The starting design was an 89-residue minibinder that lay against its target, a bacterial helix-turn-helix domain-containing protein, using its second and third helices.

Target sequence: MPTSILTTDDLYDFKLELLRELKKLLQDKAPTAIKKYLKSAEVMEMLQISPGTLQNLRINGTLPYTKIGGIILYEYEEILRILQENKVAS

Starting design: DDEDEEAERRLRRLLARVAAAEAAGKASPDLKASAKLMRKAKSKLQQARAQLLAWKRTGTGGERARRMRKTYKQISGITMFLLKQLLSQ

The predicted pose of the binder on its target:
């Protein structure tokens, strides 16, 4: 069969497949493997958002953060939660 | 559009690094196991972009186009993150 038309649901199902692989990688090497915090550049890359959008997510409380010595850090599990939701600021 | 093209170029470069690691015999077992899925992700993103452009040209996508665009962006980010993690092993 040639490749058929890609539907919105087909793409969403593939996203779920990717998320399962991501969760597997994060779980497989428990003691030393999990990066718990991300810097702003990594968050912007994962979520594919601009610096301004990231600032809005901080201000409106959608994305919790921790500030240590002028450095802003984001919990990796909070980023996963945003990726699983139907609503992402653009 | 410019961001989409840049993201696709970055994905292509990461996948080229995967192919180089495989050819050099330096691919970890996790990288080998995931390489097929990551190439499938590139294929899905290309198909999604083509569909989004078709809907833009015809004005017919509506809510479907908005949801596909959101999912497209999310897959792109997840895929690039996974590739960077796998290549760093």
């Amino acid at each position: 069969m040639p490749t058929s038309i890609l539907t919105t649901d087909d793409l969403y199902d593939f996203k779920l497949e990717l998320l399962r692989e991501l969760k597997k990688l994060l779980q497989d090497k428990a003691p030393t493997a999990i990066k718990k915090y991300l810097k702003s550049a990594e968050v912007m890359e994962m979520l594919q958002i601009s610096p301004g959008t990231l600032q809005n997510l901080r201000i409106n409380g959608t994305l919790p953060y921790t500030k240590i010595g002028g450095i802003i850090l984001y919990e990796y599990e909070e980023i996963l939660r945003i990726l699983q939701e139907n609503k992402v600021a653009s | 559009d410019d961001e989409d093209e840049e993201a696709e170029r970055r994905l292509r470069r990461l996948l080229a690094r995967v192919a180089a690691a495989e050819a050099a015999g330096k691919a970890s077992p996790d990288l080998k196991a995931s390489a097929k899925l990551m190439r499938k992700a590139k294929s899905k993103l290309q198909q999604a972009r083509a569909q989004l452009l078709a809907w833009k040209r015809t004005g017919t996508g509506g809510e479907r186009a908005r949801r596909m665009r959101k999912t497209y962006k999310q897959i792109s980010g997840i895929t690039m993150f996974l590739l960077k993690q796998l290549l760093s092993q």

Both helices rested on a largely hydrophobic stripe formed by target Leu11, Phe14, Leu18, Leu22 and Leu25, and the third also reached target Met46 and Tyr76. All structures and effects on binding here were computed, and none has been tested by experiment. Each mutant was compared with the parent sequence, meaning the best design up to that point. Residues belong to the binder unless labeled as the target's.

The first mutant carried Leu82→Glu, replacing a leucine that leaned on target Leu22. Its predicted grip on the target tightened, and it became the parent sequence. The glutamate still reached target Leu22, and added a salt bridge to target Lys36 and a hydrogen bond to target Tyr76. The pose also shifted, moving Leu37 from target Phe14 and Glu17 toward target Leu22. Glutamate probably suited this spot because its carbon stem could cover the leucine while its carboxylate found polar partners.

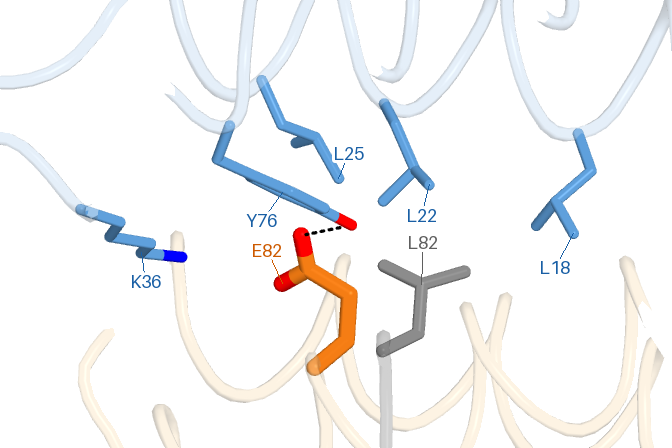
Leu82→Glu near target Leu22, Lys36 and Tyr76, with the old side chain gray, the new one orange and target residues blue. Throughout, dashed lines are the polar contacts of just the one model drawn; only those that persist from model to model count as bonds in the text.

Next came Ala48→Leu with Phe81→Leu. Ala48 had touched target Leu11, and Phe81 had sat among target Lys36, Leu38, Met46 and Tyr76. The pair seemed to hurt modeled binding badly, leaving no reliable placement for the binder. Crowding at 48 or loss of the broad ring at 81 could each have been responsible.

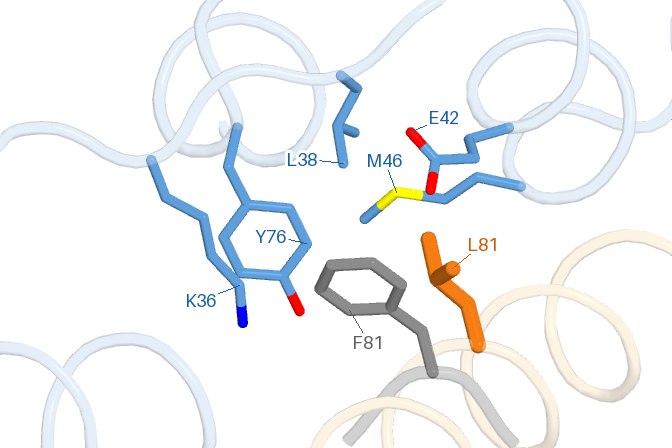
Phe81→Leu beside target Lys36, Leu38, Met46 and Tyr76.

Another mutant combined Leu31→Gln, Ile78→Val and Thr79→Val. Leu31 had no consistent target contact, Ile78 met target Leu18, Met46 and Leu83, and Thr79 grazed target Leu18. Together the edits improved predicted binding, and all were carried into the parent sequence. Val78 kept only target Met46, while Gln31 and Val79 had no consistent partners. Elsewhere Phe81 reached target Glu42 and Lys84 paired with target Glu45. The helix may have settled better around a smaller residue at 78, but no single edit could be credited.

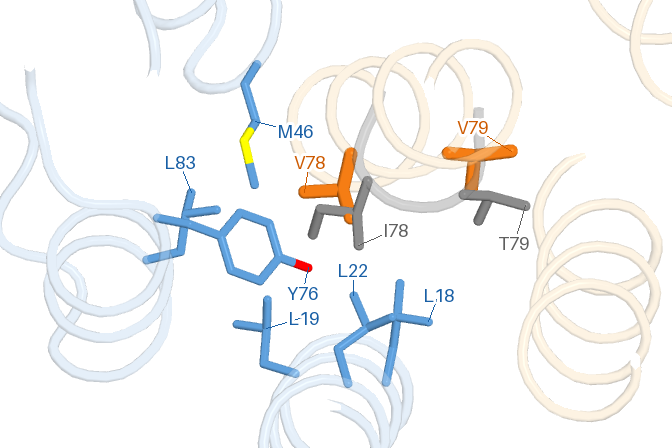
Ile78→Val and Thr79→Val near target Leu18, Leu22, Met46 and Leu83.

Binding was then modeled for Met68→Leu, Ile75→Val and Gln89→Ile. Met68 had lain against target Thr7 and Thr8, Ile75 against target Leu11, Phe14 and Lys15, and Gln89 had no regular contact. The set neither clearly helped nor hurt, so the parent sequence stayed. Leu68 picked up target Leu11 as Val75 let go of it, which may have evened things out. Arg64 and Arg67 also lost their links to target Thr8 and Asp9, without an evident net cost.

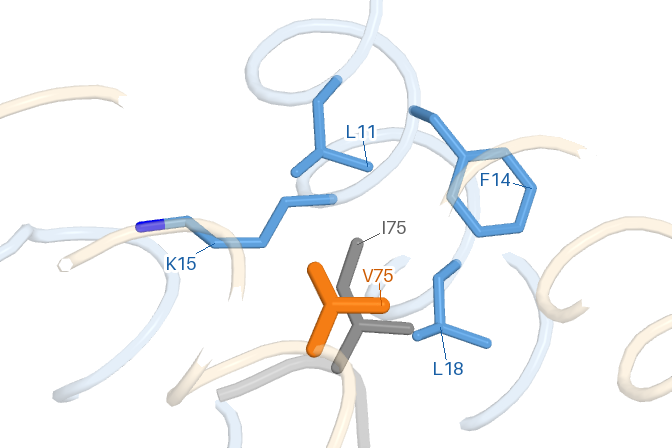
Ile75→Val beside target Leu11, Phe14, Lys15 and Leu18.

The binder was next altered by Gln51→Tyr, Arg64→Leu and Glu82→Trp. Gln51 had brushed target Ile5 and Leu6, Arg64 had hydrogen-bonded to target Thr8 through a backbone atom, and Glu82 had engaged target Leu22 and Tyr76. The predicted grip loosened drastically, and the complex could not be modeled with confidence. Replacing the carboxylate at 82 with a bulky ring was one plausible cause among the three.

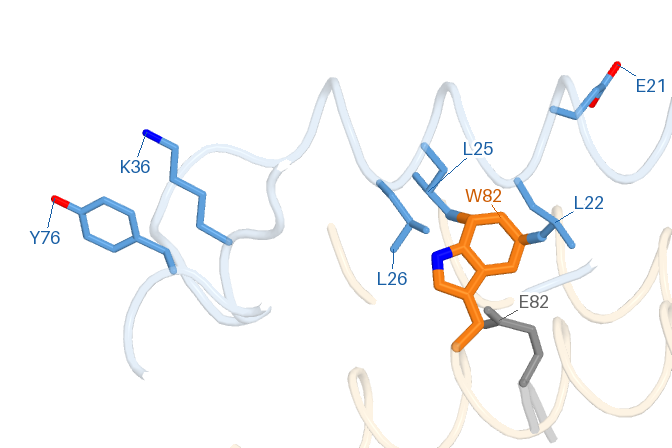
Glu82→Trp near target Leu22, Leu25, Lys36 and Tyr76.

Gln51→Val was tried alone, at the same light contact with target Ile5 and Leu6. The change seemed to hurt predicted binding severely, and no dependable pose emerged. So faint a contact does not explain the result. Valine is a poorer helix former than glutamine and may have unsettled the binder itself.

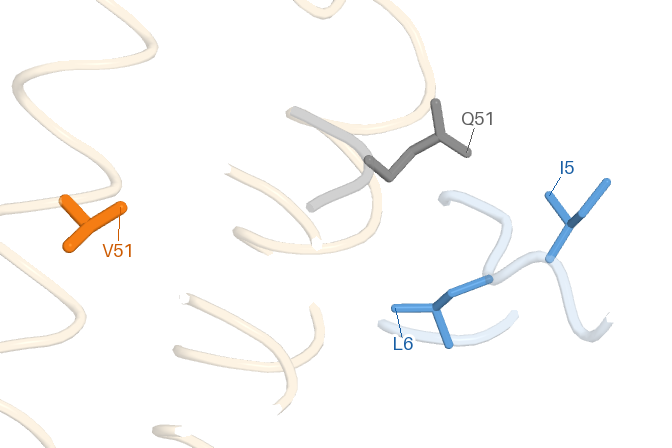
Gln51→Val, overlaid on the parent pose, near target Ile5 and Leu6.

Lys44→Tyr, Ile75→Gln and Gly77→Phe came together. Lys44 had rested on target Phe14, Ile75 on target Leu11, Phe14 and Lys15, and Gly77 had skimmed target Glu45, Met46 and Gln48. The edits greatly weakened computed binding and left the binder's position uncertain. A polar amide on the hydrophobic stripe was a likely liability, though either new ring might also have lacked room.

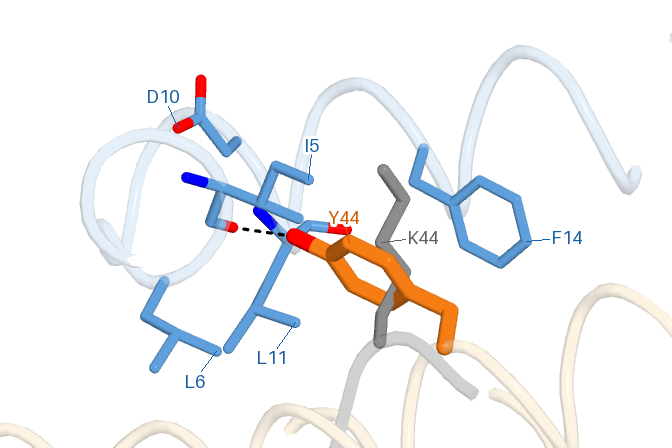
Lys44→Tyr beside target Leu6, Leu11 and Phe14.

Binding was evaluated for Arg67→Phe, where the arginine had touched target Thr8 and formed a salt bridge with target Asp9. The edit hurt greatly in the prediction, with no trustworthy arrangement of the two chains. An aromatic ring probably fitted this polar patch poorly. The lost salt bridge was unlikely to be the whole story, since the mutant containing Met68→Leu had lost it too and held level.

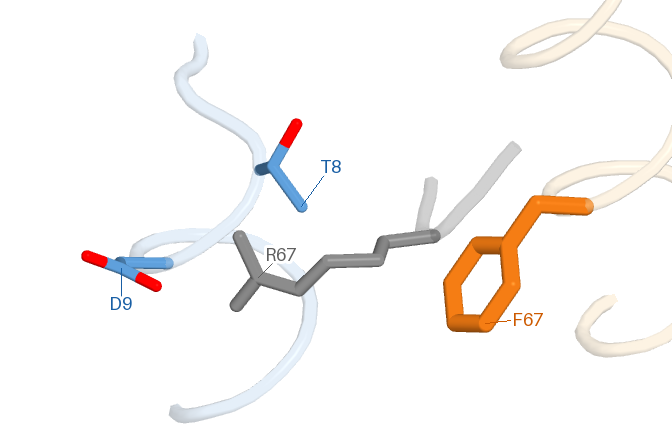
Arg67→Phe, overlaid on the parent pose, beside target Thr8 and Asp9.

The following mutant had Ala41→Glu, Gln47→Leu and Phe81→Val. The old residues had contacted, respectively, target Phe14, target Leu6, and the target patch of Leu38, Glu42, Met46 and Tyr76. The modeled grip became far looser, and the binder found no convincing seat. A charge against the target's phenylalanine and a much smaller side chain at 81 were both reasonable suspects.

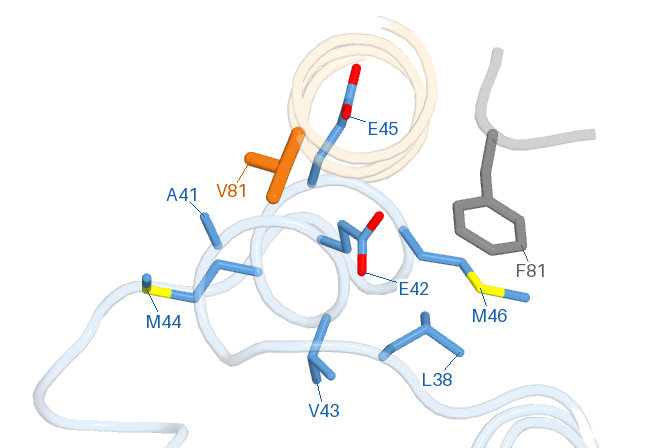
Phe81→Val, overlaid on the parent pose, near target Leu38, Glu42 and Met46.

Asp30→Met, Ala48→Ser and Glu82→Leu were then combined. Asp30 had only grazed target Lys29, Ala48 had touched target Leu11, and Glu82 had lain on target Leu22 while hydrogen-bonding to target Tyr76. These changes seemed to hurt predicted binding a great deal. Met30 reached target Leu25 and Lys29, and Ser48 kept target Leu11, but Leu82 lost target Tyr76. That reversal of the first edit probably contributed, although a hydroxyl beside the target's leucine may have cost something too.

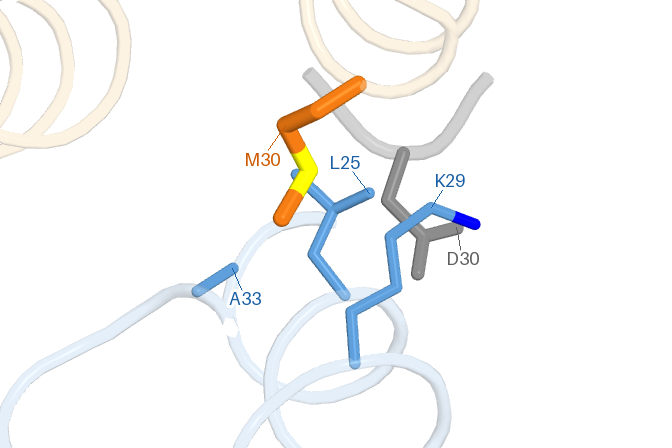
Asp30→Met near target Leu25 and Lys29.

Lys40→Asn replaced a lysine that lay across target Phe14 and paired with target Glu17. It had essentially no effect on predicted binding and was not kept. Asn40 lost the salt bridge and hardly reached the ring, and Lys84 lost its pairing with target Glu45. Meanwhile Lys44 gained target Leu6, Lys70 gained target Gln48, and Gln74 bonded to the backbone of target Leu47. Either those gains compensated or the salt bridges had been worth little.

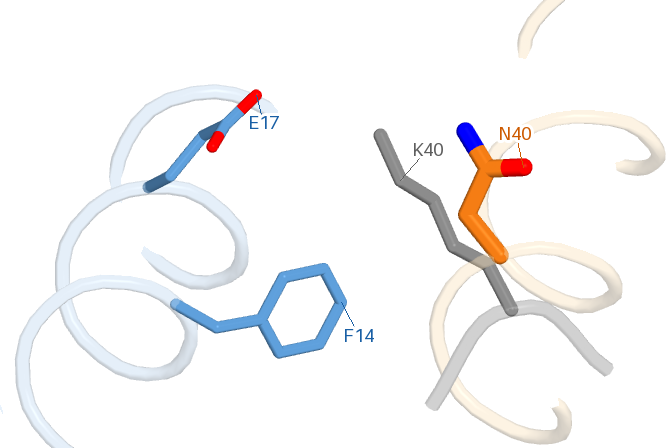
Lys40→Asn beside target Phe14 and Glu17.

Binding was next computed for Ala41→Val, Gln47→Phe and Ala48→Asp, at positions that had touched target Phe14, Leu6 and Leu11, respectively. The combination hurt heavily, and no credible pose was found. Aspartate against the target's leucine looked especially unfavorable, because burying an unpaired charge is costly, but the extra bulk at 41 and 47 could not be ruled out.

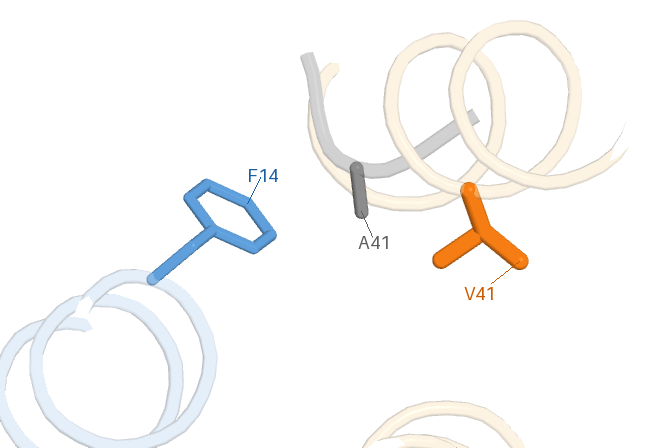
Ala41→Val, overlaid on the parent pose, beside target Phe14.

The binder was also altered by Arg64→Ile, Lys84→Arg and Gln85→Arg. Arg64 had its backbone-mediated hydrogen bond with target Thr8, Lys84 had paired with target Glu45, and Gln85 had lightly touched target Lys36 and Glu42. The expected grip loosened. Ile64 preserved the hydrogen bond, which evidently did not need the arginine side chain. Arg84 lost the salt bridge, and Arg85 lay against target Lys36 and Tyr76, close to the positive charge of target Lys29. Repulsion from those lysines was a likely contributor.

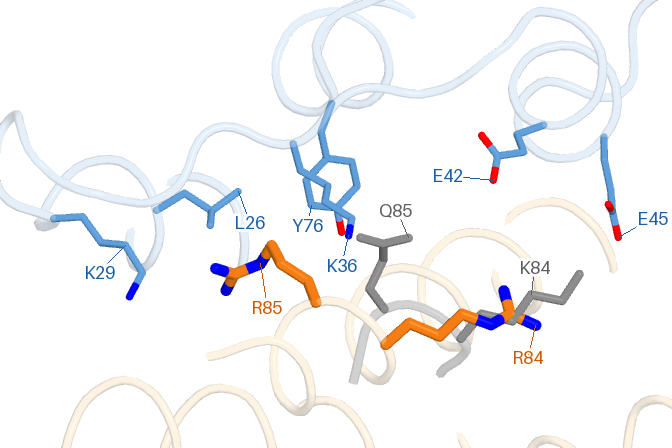
Gln85→Arg and Lys84→Arg near target Lys29, Lys36, Glu45 and Tyr76.

Arg67→Ile was paired with Gly77→Ile. The arginine had engaged target Thr8 and Asp9, and the glycine had passed close to target Glu45, Met46 and Gln48. The pair seemed to hurt in the model. Ile67 kept target Thr8 but lost the salt bridge, and Arg64 lost its hydrogen bond. Ile77 pressed against target Glu45 and Met46, while Phe81 lost target Glu42. Added bulk at 77 may have nudged the helix away, or position 67 may again have suffered from a hydrophobic residue.

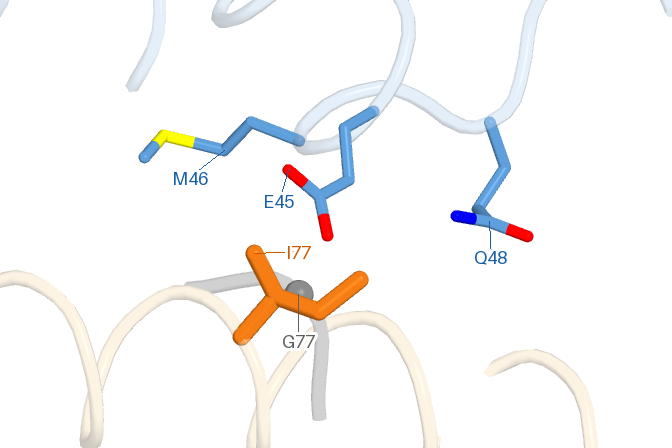
Gly77→Ile beside target Glu45, Met46 and Gln48.

Gln74→Tyr changed a residue that hydrogen-bonded to target Lys15 and also touched target Leu83. It sharply weakened predicted binding. The tyrosine retained both neighbors and added target Leu19, but the hydrogen bond disappeared and Phe81 lost target Glu42. The extra hydrophobic contact apparently could not make up for losing an amide well placed for the target's lysine.

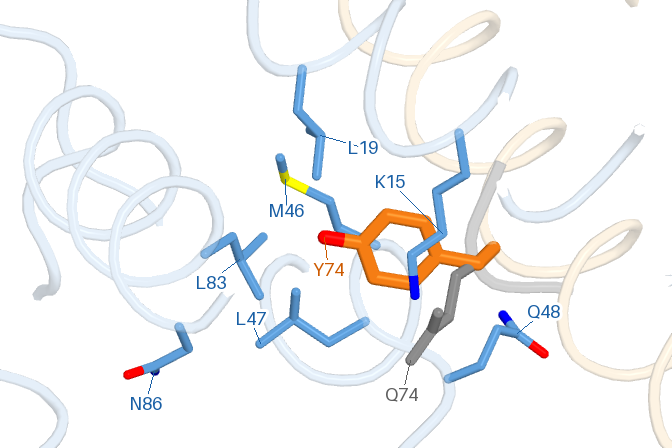
Gln74→Tyr near target Lys15, Leu19 and Leu83.

Binding was modeled for Asp30→Asn with Phe81→Tyr. Asp30 had just reached target Lys29, and Phe81 had nestled among target Leu38, Glu42, Met46 and Tyr76. The pair helped, and this mutant became the parent sequence. Asn30 hydrogen-bonded to the backbone of target Leu25, Tyr81 kept the same neighbors, and Ile75 gained target Leu18. Unlike aspartate, asparagine can donate a hydrogen bond to a backbone carbonyl, while tyrosine preserves the aromatic ring. Either edit, or both, could have supplied the gain.

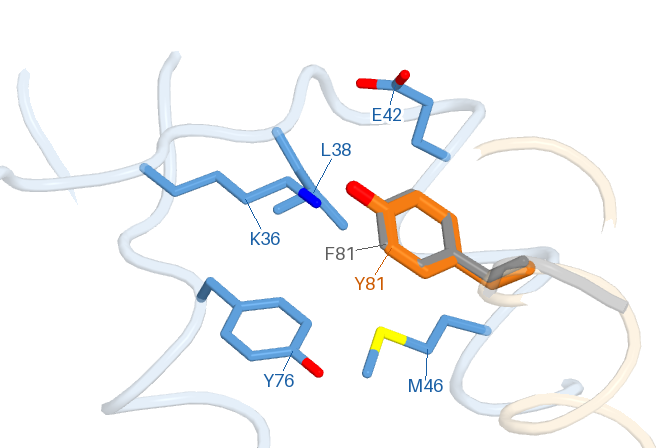
Phe81→Tyr among target Leu38, Glu42, Met46 and Tyr76.

A further mutant carried Leu37→Lys, Thr71→Tyr and Tyr81→Ile. Leu37 had sat against target Leu18, Glu21 and Leu22, Thr71 against target Leu11 and Lys15, and Tyr81 in the patch around target Met46. The predicted grip loosened greatly, and the model gave no secure placement. A charge among the target's leucines, crowding at 71 and loss of the ring at 81 were all possible causes.

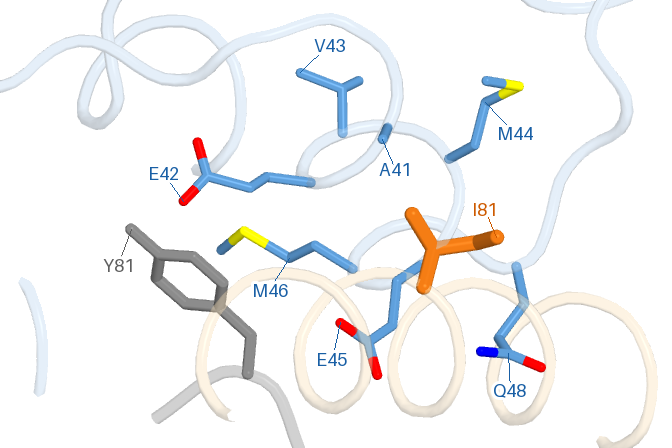
Tyr81→Ile, overlaid on the parent pose, near target Glu42, Glu45 and Met46.

Leu37→Asn on its own changed the same contact with target Leu18, Glu21 and Leu22. It seemed to hurt computed binding severely, again without a believable pose. This isolated position 37 and suggested that it needed a nonpolar side chain to cover the target's leucines, which also fitted the lysine result.

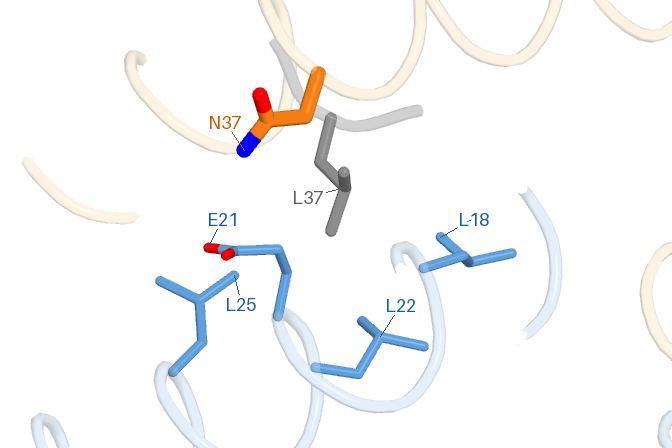
Leu37→Asn, overlaid on the parent pose, near target Leu18, Glu21 and Leu22.

Asn30→Ala, Ile75→Phe and Gly77→Asp were tested together. Asn30 had bonded to the backbone of target Leu25, Ile75 had fitted among target Leu11, Phe14, Lys15 and Leu18, and Gly77 had lain near target Glu45, Met46 and Gln48. The edits weakened predicted binding by a wide margin, and the docking became unreliable. The missing hydrogen bond, an oversized ring at 75 and an acid near target Glu45 might each have contributed.

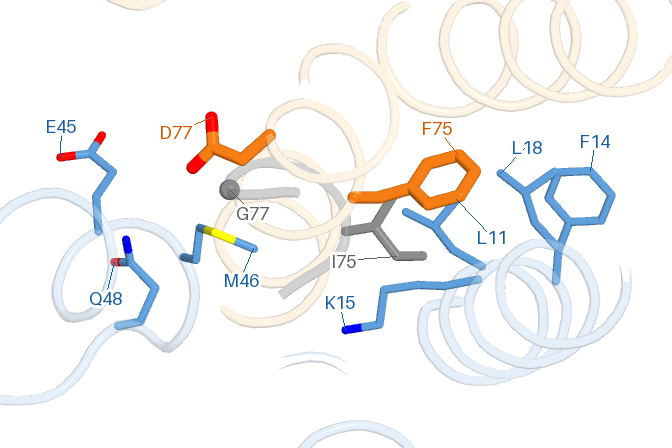
Ile75→Phe and Gly77→Asp, overlaid on the parent pose, near target Leu11, Phe14, Leu18 and Glu45.

The best design overall was the mutant that added Asp30→Asn and Phe81→Tyr to Leu31→Gln, Ile78→Val, Thr79→Val and Leu82→Glu. It had a confidently modeled interface and was predicted to bind far better than the starting design.

Final design: DDEDEEAERRLRRLLARVAAAEAAGKASPNQKASAKLMRKAKSKLQQARAQLLAWKRTGTGGERARRMRKTYKQISGVVMYELKQLLSQ

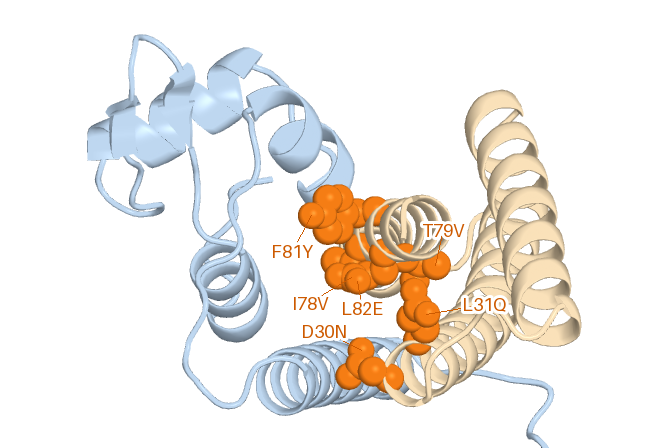
The whole final complex, with the target pale blue, the binder pale orange and side chains that differ from the start as orange spheres.

The predictions favored a binder that covered the target's hydrophobic stripe with modestly sized nonpolar side chains. Leucine at 37 had the most direct support. Alanines at 41 and 48 and isoleucine or valine at 75 also fitted, though those positions were only changed in combinations. Position 81 appeared to want an aromatic ring against target Leu38, Met46 and Tyr76, since every mutant with an aliphatic residue there fared badly, always alongside other edits.

Around that core, the models favored specific polar partners: glutamate at 82 for target Tyr76, glutamine at 74 for target Lys15, arginine at 67 near target Asp9 and, less certainly, asparagine at 30 for the backbone of target Leu25. Gln51 was worth keeping despite its faint contact, whereas Lys40 could give way to asparagine. The predictions argued against polar or charged groups on the hydrophobic stripe and against aromatic rings at 67 or 74. More tentatively, they also disfavored any side chain in place of Gly77 and extra positive charge near target Lys29 and Lys36.